# Side-chain swaps in a minibinder against a RelE/ParE family toxin

The starting design is a helical minibinder of 69 residues that lays its first two helices against a bacterial RelE/ParE family toxin from a type II toxin-antitoxin system. All structures and binding effects described here are computed, and none has been measured.

Target sequence: MAYRVVVLPSAEADLEKLDAEIRRRVLRRLSWLGDNAAQVVHHQLANMPEDLAGLCRYRVGDYRIVYWIQHQLETMKVYRIQHRSEVYRRL

Starting design: DEEEIEQELYKMFFKLLAEVRKKLGEEKIEEAQEEYGDIFFEILESNSGEEAREKVEKFLKEAMKELLS

Backbone model:
């Protein structure tokens, strides 16, 4: 069952900064995550502020896709795409 | 055709993950999904068609054998 993938403005900006090869890999992984969201085990980040509660992450090489899964709406909202060295500094 | 091949390979990948859940438990599934996923997607991105299918099948069979040993 495919979920709708909504790329938020922050993630759109992150994607624009990526090298073309990395961006292609990330976009392909986003498509896969959306298409299989009901089956994928989503890793929820711990200890997030209330406004970021429920955020999940998925690893793509040295980068992380940071997103919410809204199962009742069958929607995946993509918040950030960050290098692993930046994830803990900018969330 | 390539899209159908990829969908079959996705099904095989999820079957491997289901076996991980069965043998190693829920707490191990996230790590396995990422570790096996890194290799699975690298094969898909570096190959096409029949070659991708053959390499993924080989990888998944070896992973399953190791899991069950």
């Amino acid at each position: 069952m495919a979920y709708r993938v909504v790329v938020l403005p922050s993630a759109e900006a992150d994607l624009e900064k990526l090298d073309a090869e990395i961006r292609r890999r990330v976009l392909r992984r986003l498509s896969w995550l959306g298409d299989n969201a009901a089956q994928v085990v989503h890793h929820q980040l711990a200890n997030m502020p209330e406004d970021l509660a429920g955020l999940c992450r998925y690893r793509v090489g040295d980068y992380r896709i940071v997103y919410w899964i809204q199962h009742q709406l069958e929607t995946m909202k993509v918040y950030r795409i960050q290098h692993r060295s930046e994830v803990y500094r900018r969330l | 055709d390539e899209e159908e091949i990829e969908q079959e390979l996705y099904k095989m990948f999820f079957k491997l993950l289901a076996e991980v859940r069965k043998k190693l438990g829920e707490e191990k599934i996230e790590e396995a999904q990422e570790e096996y996923g890194d290799i699975f997607f690298e094969i898909l991105e570096s190959n096409s068609g029949e070659e991708a299918r053959e390499k993924v099948e080989k990888f998944l069979k070896e992973a399953m054998k190791e899991l069950l040993s």

On the binder's first helix, Tyr10, Phe13 and Phe14 gather around Trp32, which projects from a target helix. Phe41 joins them from the binder's second helix. Earlier in that second helix, Ile29, Glu30 and Gln33 meet the target loop carrying Val41 and His43. The binder's acidic Glu6, Glu34, Asp38 and Glu45 form salt bridges with target arginines.

Each mutant is built on, and compared with, the best design so far, called the baseline.

## Q33F+D38Y

Two polar residues on the binder's second helix become aromatic. Gln33 rests against target Val41 and hydrogen-bonds to its backbone, while binder Asp38 pairs with target Arg59.

The mutant ranks far lower than the starting design and has no reliably modelled pose. Phenylalanine cannot make the side-chain hydrogen bond and tyrosine lacks the charge, so either swap could be responsible.

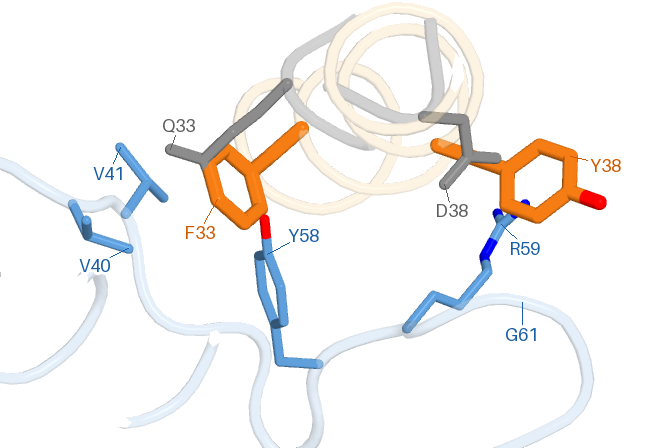
Q33F+D38Y near target Val40, Val41, Tyr58, Arg59 and Gly61, with old side chains in gray, new ones in orange and target residues in blue. Throughout, dashed lines are the polar contacts of just the one model drawn; the text follows the consensus of the predictions, so the two can differ.

## E34D+K65R

Binder Glu34, on the second helix, forms a salt bridge with Arg57 and leans on Arg59, both on a target strand. Lys65, on the binder's third helix, has no lasting target contact.

The pair is predicted to boost binding, and both swaps enter the baseline. Asp34 keeps both contacts, Arg65 stays out of the interface, and binder Glu35 gains a salt bridge to target Arg59. The shorter acid may subtly rearrange this charged patch, but neither swap is tested alone and the contacts do not settle the cause.

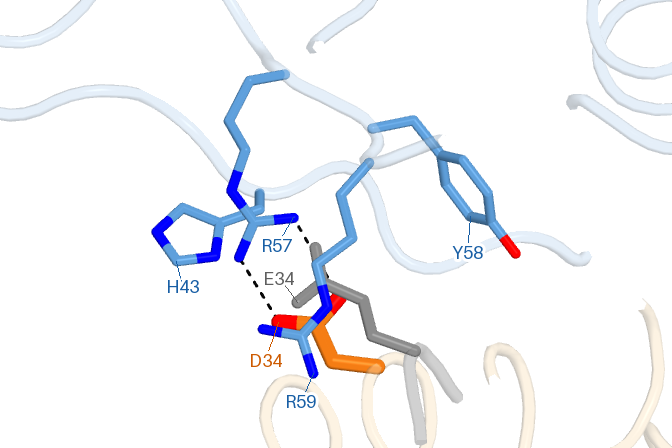
E34D beside target His43, Arg57, Tyr58 and Arg59.

## K15A+E30A

Alanine replaces binder Lys15, which has no consistent target partner on the first helix, and Glu30, which lies against target Val41 and His43 from the second.

Together they are predicted to be strongly deleterious, and the binder cannot be placed with confidence. Trimming Glu30 probably removes contact with the loop, while Lys15 might matter to the binder's own structure.

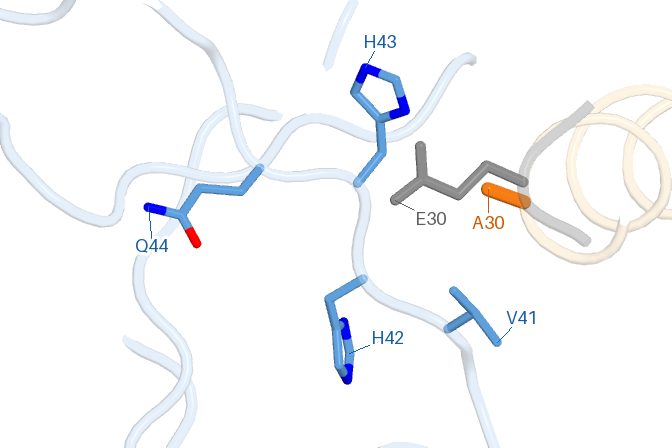
E30A facing target Val41, His42, His43 and Gln44.

## E30A

Here binder Glu30, the neighbor of target Val41 and His43, is shortened on its own.

This mutant ranks lower than the baseline. Ala30 only grazes those two residues, and a new contact between binder Gln33 and target Tyr58 does not compensate. Alanine seems too short to cover the loop. The drop is smaller than for the double swap, suggesting that K15A adds harm there.

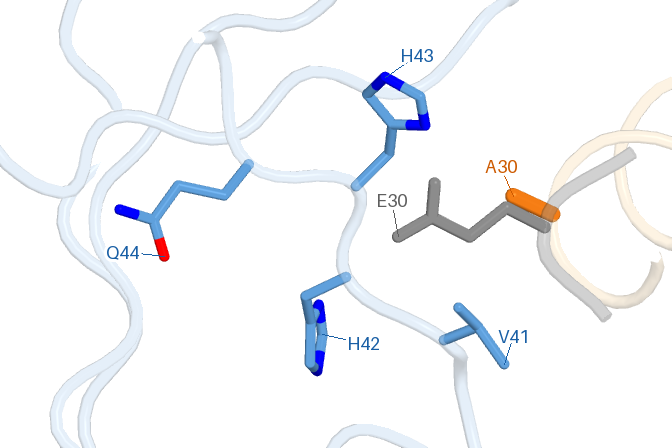
E30A alongside the target loop from Val41 to Gln44.

## F14L

Phe14, on the binder's first helix, spreads across target Trp32, Asn36, Gln39 and Val40. Leucine keeps the position hydrophobic without a ring.

The swap is predicted to diminish binding. Leu14 still reaches Asn36 and Gln39 but loses Trp32 and Val40, the nonpolar part of this target patch. A broad aromatic face is probably needed to span it.

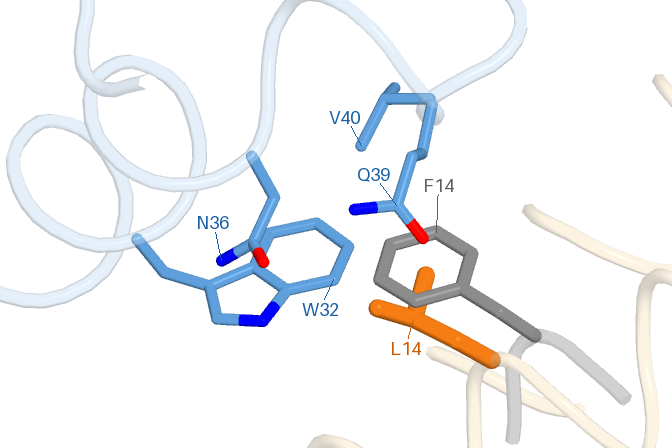
F14L among target Trp32, Asn36, Gln39 and Val40.

## I29M

Binder Ile29 sits on the second helix against target Val41. Methionine offers a longer, unbranched hydrophobic chain.

The mutant ranks far lower, with no dependable pose from which to read contacts. Isoleucine's compact, branched shape may matter for fitting the valine or for holding the binder's helices together.

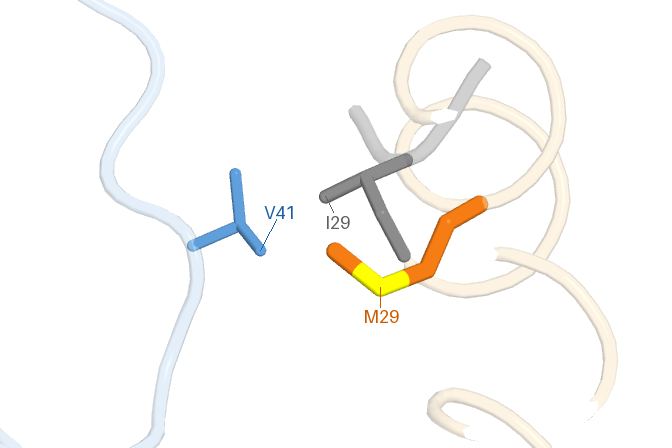
I29M next to target Val41.

## G37E

Gly37 lies midway along the binder's second helix and makes no persistent target contact. Glutamate adds both bulk and charge.

The change is predicted to diminish binding sharply, and the complex is no longer modelled with confidence. Position 37 shares a helical face with binder Gln33 and Phe41, so glycine may leave the room that lets this face approach the target.

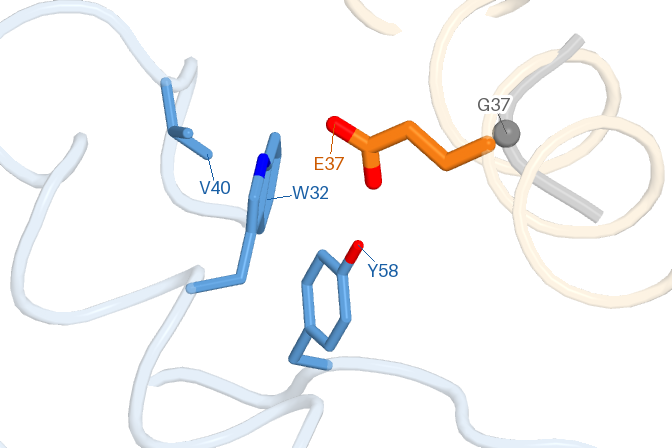
G37E with target Trp32, Val40 and Tyr58.

## E35K+F41H

One swap reverses the charge of binder Glu35, which pairs with target Arg59. The other puts histidine in place of binder Phe41, which rests on target Arg29 and Trp32.

The combination is predicted to be highly deleterious. Lys35 hardly reaches Arg59, His41 keeps both target neighbors, and binder Gln33 picks up target Tyr58. Charge repulsion could explain the loss, as could a smaller, more polar ring against the tryptophan.

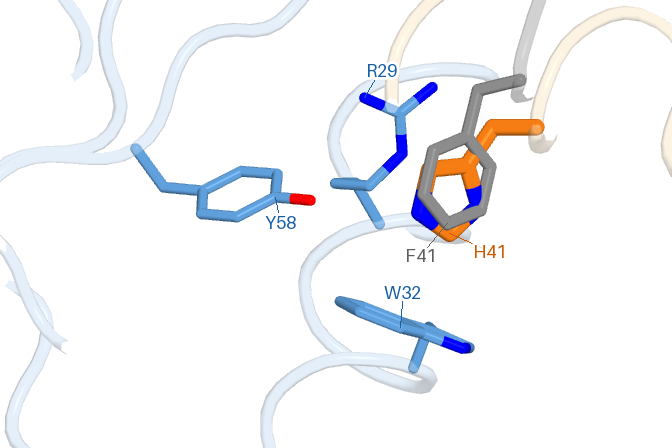
F41H near target Arg29, Trp32 and Tyr58.

## I29F+F41R

On the second helix, binder Ile29, which touches target Val41, becomes aromatic. Binder Phe41, against target Arg29 and Trp32, becomes arginine.

This mutant ranks far below the baseline and yields no trustworthy pose. A positive charge is plausibly unwelcome beside Arg29, and a ring at position 29 may fit poorly, but their effects cannot be separated.

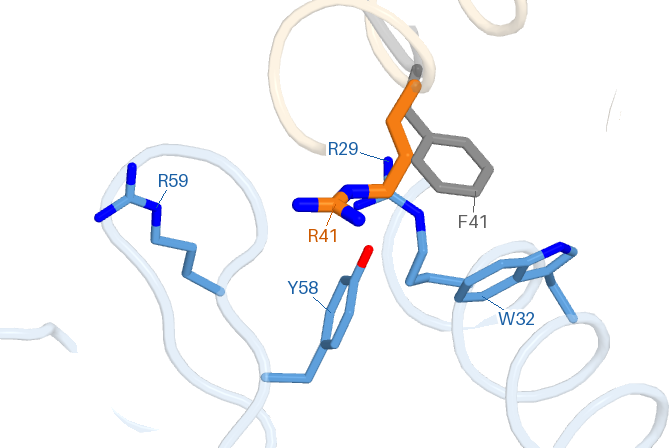
F41R, overlaid on the baseline's pose, with target Arg29, Trp32, Tyr58 and Arg59.

## F13Y+F41I

Binder Phe13 and Phe41 both touch target Trp32, and Phe41 also meets target Arg29. The first gains a hydroxyl, and the second trades its ring for a branched chain.

These swaps are predicted to diminish binding greatly, leaving the binder's placement uncertain. Either or both may disturb the aromatic cluster around the tryptophan.

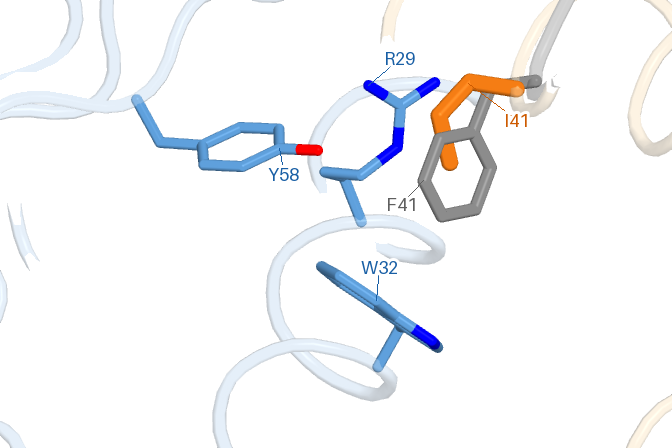
F41I, superimposed on the baseline's pose, with target Arg29, Trp32 and Tyr58.

## E30D+E35I

Binder Glu30, against target Val41 and His43, is shortened by one carbon. Binder Glu35, a salt-bridge partner of target Arg59, becomes isoleucine.

The pair ranks much lower, and no convincing complex emerges. Aspartate may fall short of the loop, while isoleucine puts a nonpolar group beside a charged patch. Both also favor helices less than glutamate does, so the cause remains open.

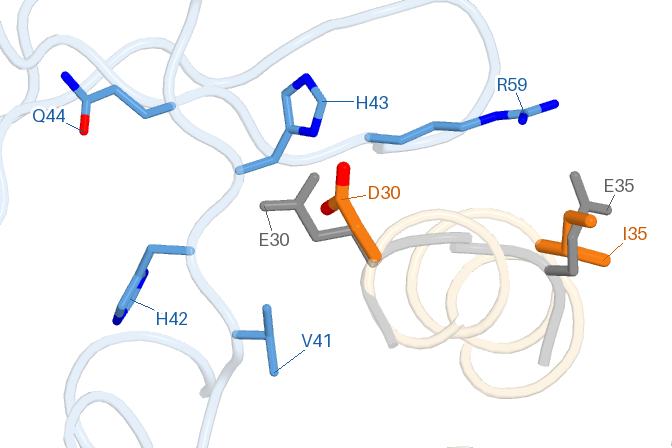
E30D+E35I with target Val41, His42, His43, Gln44 and Arg59.

## Y10T

Tyr10, on the binder's first helix, lies against target Trp32. Threonine is much smaller and carries its hydroxyl close to the backbone.

The swap is predicted to boost binding substantially and joins E34D+K65R in the baseline. Thr10 stays in contact with Trp32 and now hydrogen-bonds to it. The likely advantage is a polar partner for the tryptophan's ring NH, perhaps with less crowding among the binder's nearby phenylalanines.

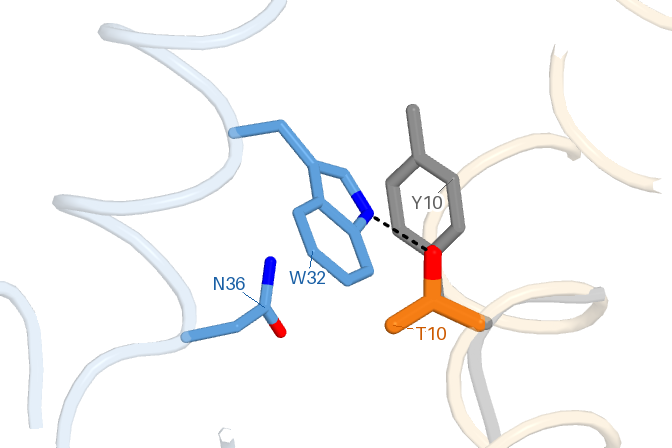
Y10T beside target Trp32 and Asn36.

## L44Y

Binder Leu44, on the second helix, only brushes target Arg28. Tyrosine supplies a longer, aromatic side chain.

The swap is predicted to be neutral and is not kept. Tyr44 makes equally little contact, and a new hydrogen bond from binder Asp38 to the backbone of target Gly61 brings no evident benefit. Position 44 appears to be peripheral.

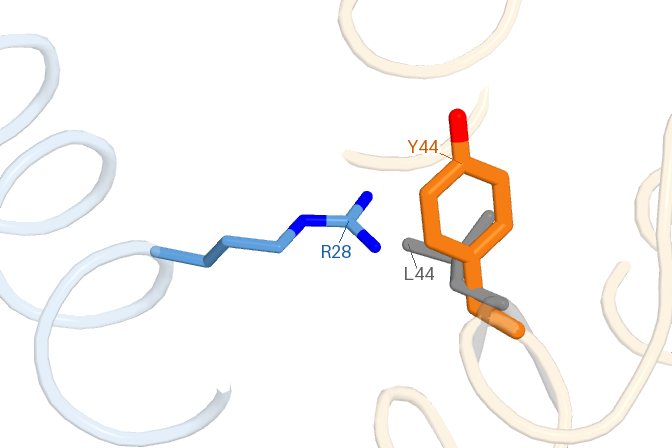
L44Y near target Arg28.

## F14L+E30A

Two earlier swaps are combined on the Thr10 baseline. Binder Phe14 covers target Trp32, Asn36, Gln39 and Val40. Binder Glu30 touches target Val41 and His43, here with a hydrogen bond to the histidine.

The mutant ranks far lower. Leu14 retains only Asn36 and Gln39, and Ala30 only a packing contact with His43. Target Arg59 gains a hydrogen bond to the backbone of binder Asp34 but loses its salt bridge with binder Glu35. Since each swap was unfavorable alone, their costs probably accumulate.

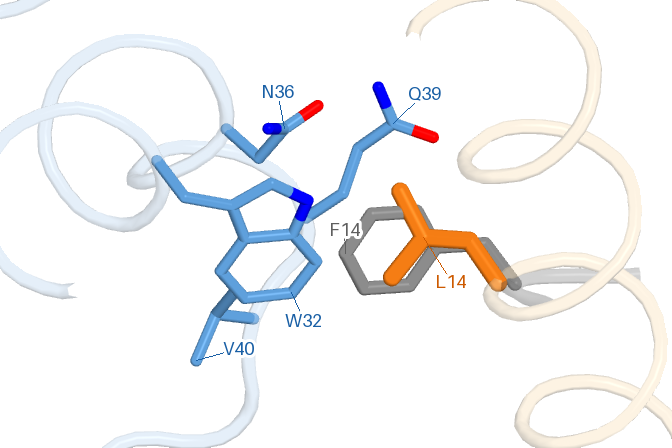
F14L facing target Trp32, Asn36, Gln39 and Val40.

## D34Q

Binder Asp34 pairs with target Arg57 and rests against target Arg59. Glutamine is longer and uncharged.

The mutant ranks about level with the baseline, which keeps Asp34. Gln34 still touches Arg59, but the Arg57 salt bridge disappears, as does the one between binder Glu35 and Arg59. These bridges seem dispensable in this background, which cautions against crediting the Glu35 bridge for the earlier gain from E34D+K65R.

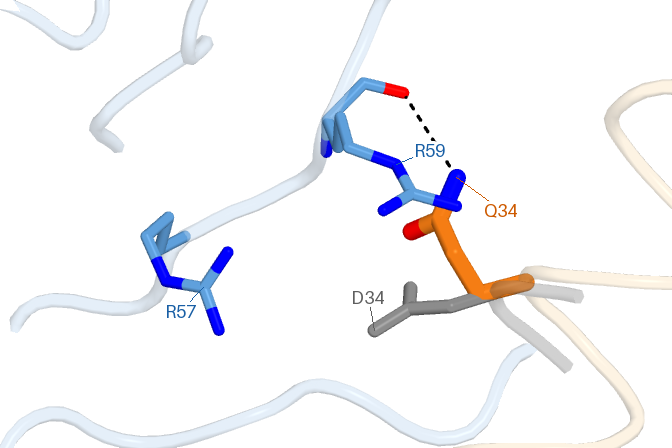
D34Q alongside target Arg57 and Arg59.

## F13W

Phe13, on the binder's first helix, presses against target Trp32. Tryptophan enlarges the ring system.

The swap is predicted to be deleterious. Trp13 keeps the contact, but the binder's second helix changes partners. Its Asp38 gains a salt bridge to target Arg29 and a hydrogen bond to the backbone of target Gly61, while its Glu45 trades a bridge with target Arg25 for contact with target Arg28. Binder Gln33 stops packing against target Val41, and binder Glu35 loses its bridge to target Arg59. The extra bulk may nudge the binder into a poorer fit.

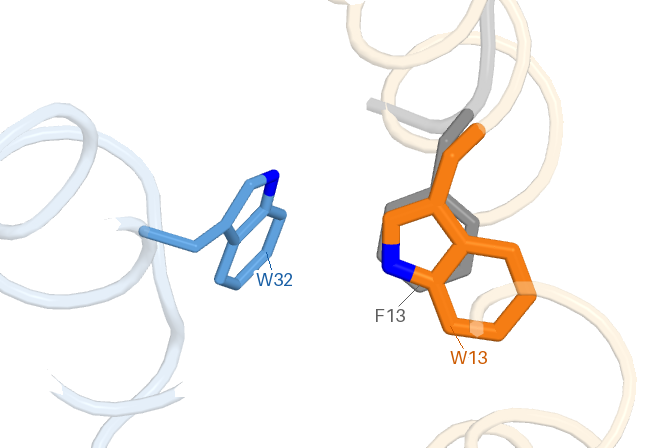
F13W next to target Trp32.

## F41K

Binder Phe41, which lies across target Arg29 and Trp32, now changes alone, to lysine.

This is predicted to diminish binding severely, and the binder finds no well-defined position. Lysine removes the ring and brings positive charge to an arginine-rich surface. The result fits the idea that losing Phe41 contributed to the earlier double mutants' declines.

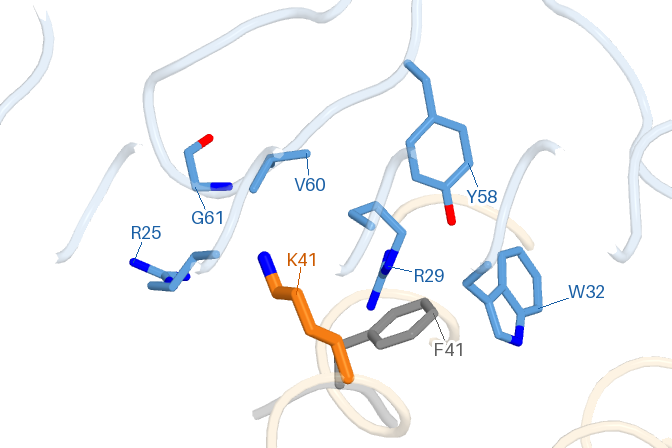
F41K among target Arg25, Arg29, Trp32, Tyr58, Val60 and Gly61.

## E6M+F14W

On the binder's first helix, methionine replaces Glu6, the salt-bridge partner of target Arg28. Tryptophan replaces Phe14 over target Trp32, Asn36, Gln39 and Val40.

The pair is predicted to be neutral, so the baseline stands. Met6 gives up the bridge and just skims Trp32. Trp14 covers the whole patch and adds hydrogen bonds to Asn36 and Gln39, while binder Gln33 gains contact with Val40. The changes may offset each other, or each may matter little.

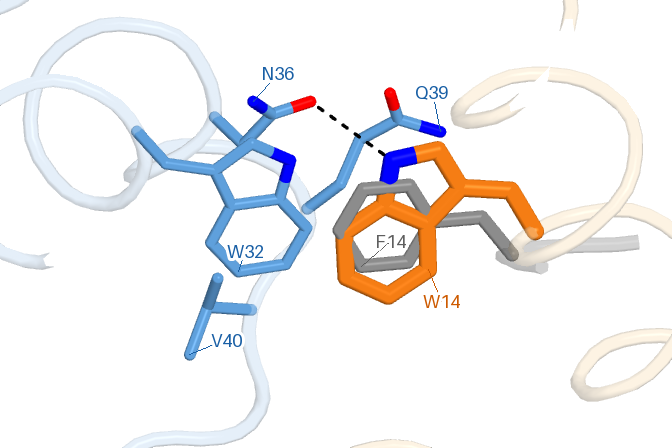
F14W with target Trp32, Asn36, Gln39 and Val40.

## F14W

With binder Glu6 left in place, tryptophan again replaces Phe14 against target Trp32, Asn36, Gln39 and Val40.

The mutant ranks about the same as the baseline and is not carried forward. Trp14 preserves those contacts and hydrogen-bonds to Asn36, and binder Gln33 again meets Val40. Either aromatic side chain seems sufficient. The similar outcome with and without E6M also suggests that the Glu6 salt bridge contributes little.

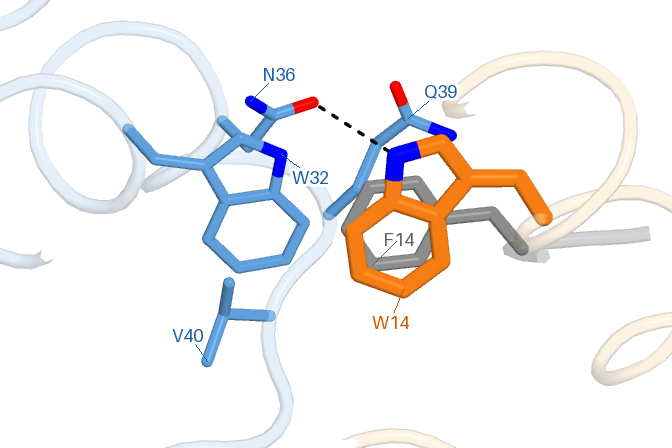
F14W near target Trp32, Asn36, Gln39 and Val40.

## The resulting design

The best design carries Y10T+E34D+K65R. It ranks far higher than the start, and its interface is predicted with confidence.

Final sequence: DEEEIEQELTKMFFKLLAEVRKKLGEEKIEEAQDEYGDIFFEILESNSGEEAREKVEKFLKEAMRELLS

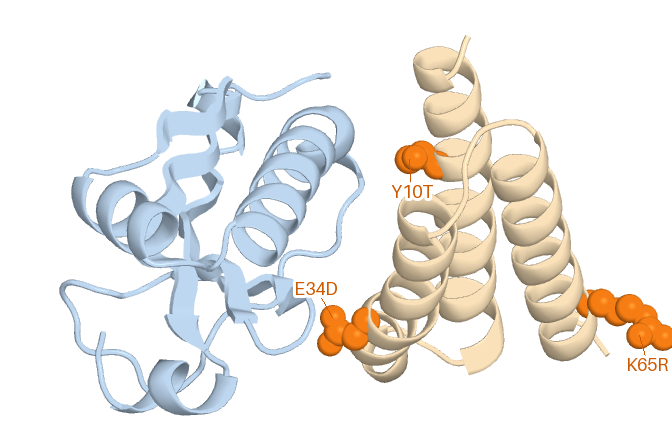
The whole final complex, with the target in pale blue, the binder in pale orange and side chains that differ from the start as orange spheres.

## What this target wants from a binder

The predictions favor a close-fitting, largely aromatic surround for target Trp32. On the binder, that means phenylalanine at 13 and 41, phenylalanine or tryptophan at 14, and a small, hydrogen-bonding threonine at 10, the clearest single gain. They disfavor leucine at 14, the bulk of tryptophan at 13 and positive charge at 41.

At the target's Val41 and His43 loop, the predictions favor the binder's branched Ile29 and the reach of Glu30. Binder Gly37 is best spared a large charged side chain, even though it has no steady contact. Binder Gln33 and Asp38 supply a hydrogen bond to the target backbone and a salt bridge, and making both aromatic is strongly disfavored, although their separate roles are untested.

Acidic binder residues complement the target's arginines, but individual salt bridges can be expendable: positions 6 and 34 accept uncharged replacements in the mutants tried, and peripheral position 44 accepts tyrosine. Added contacts alone do not ensure better predicted binding, which appears to depend most on the fit around target Trp32 and the neighboring loop.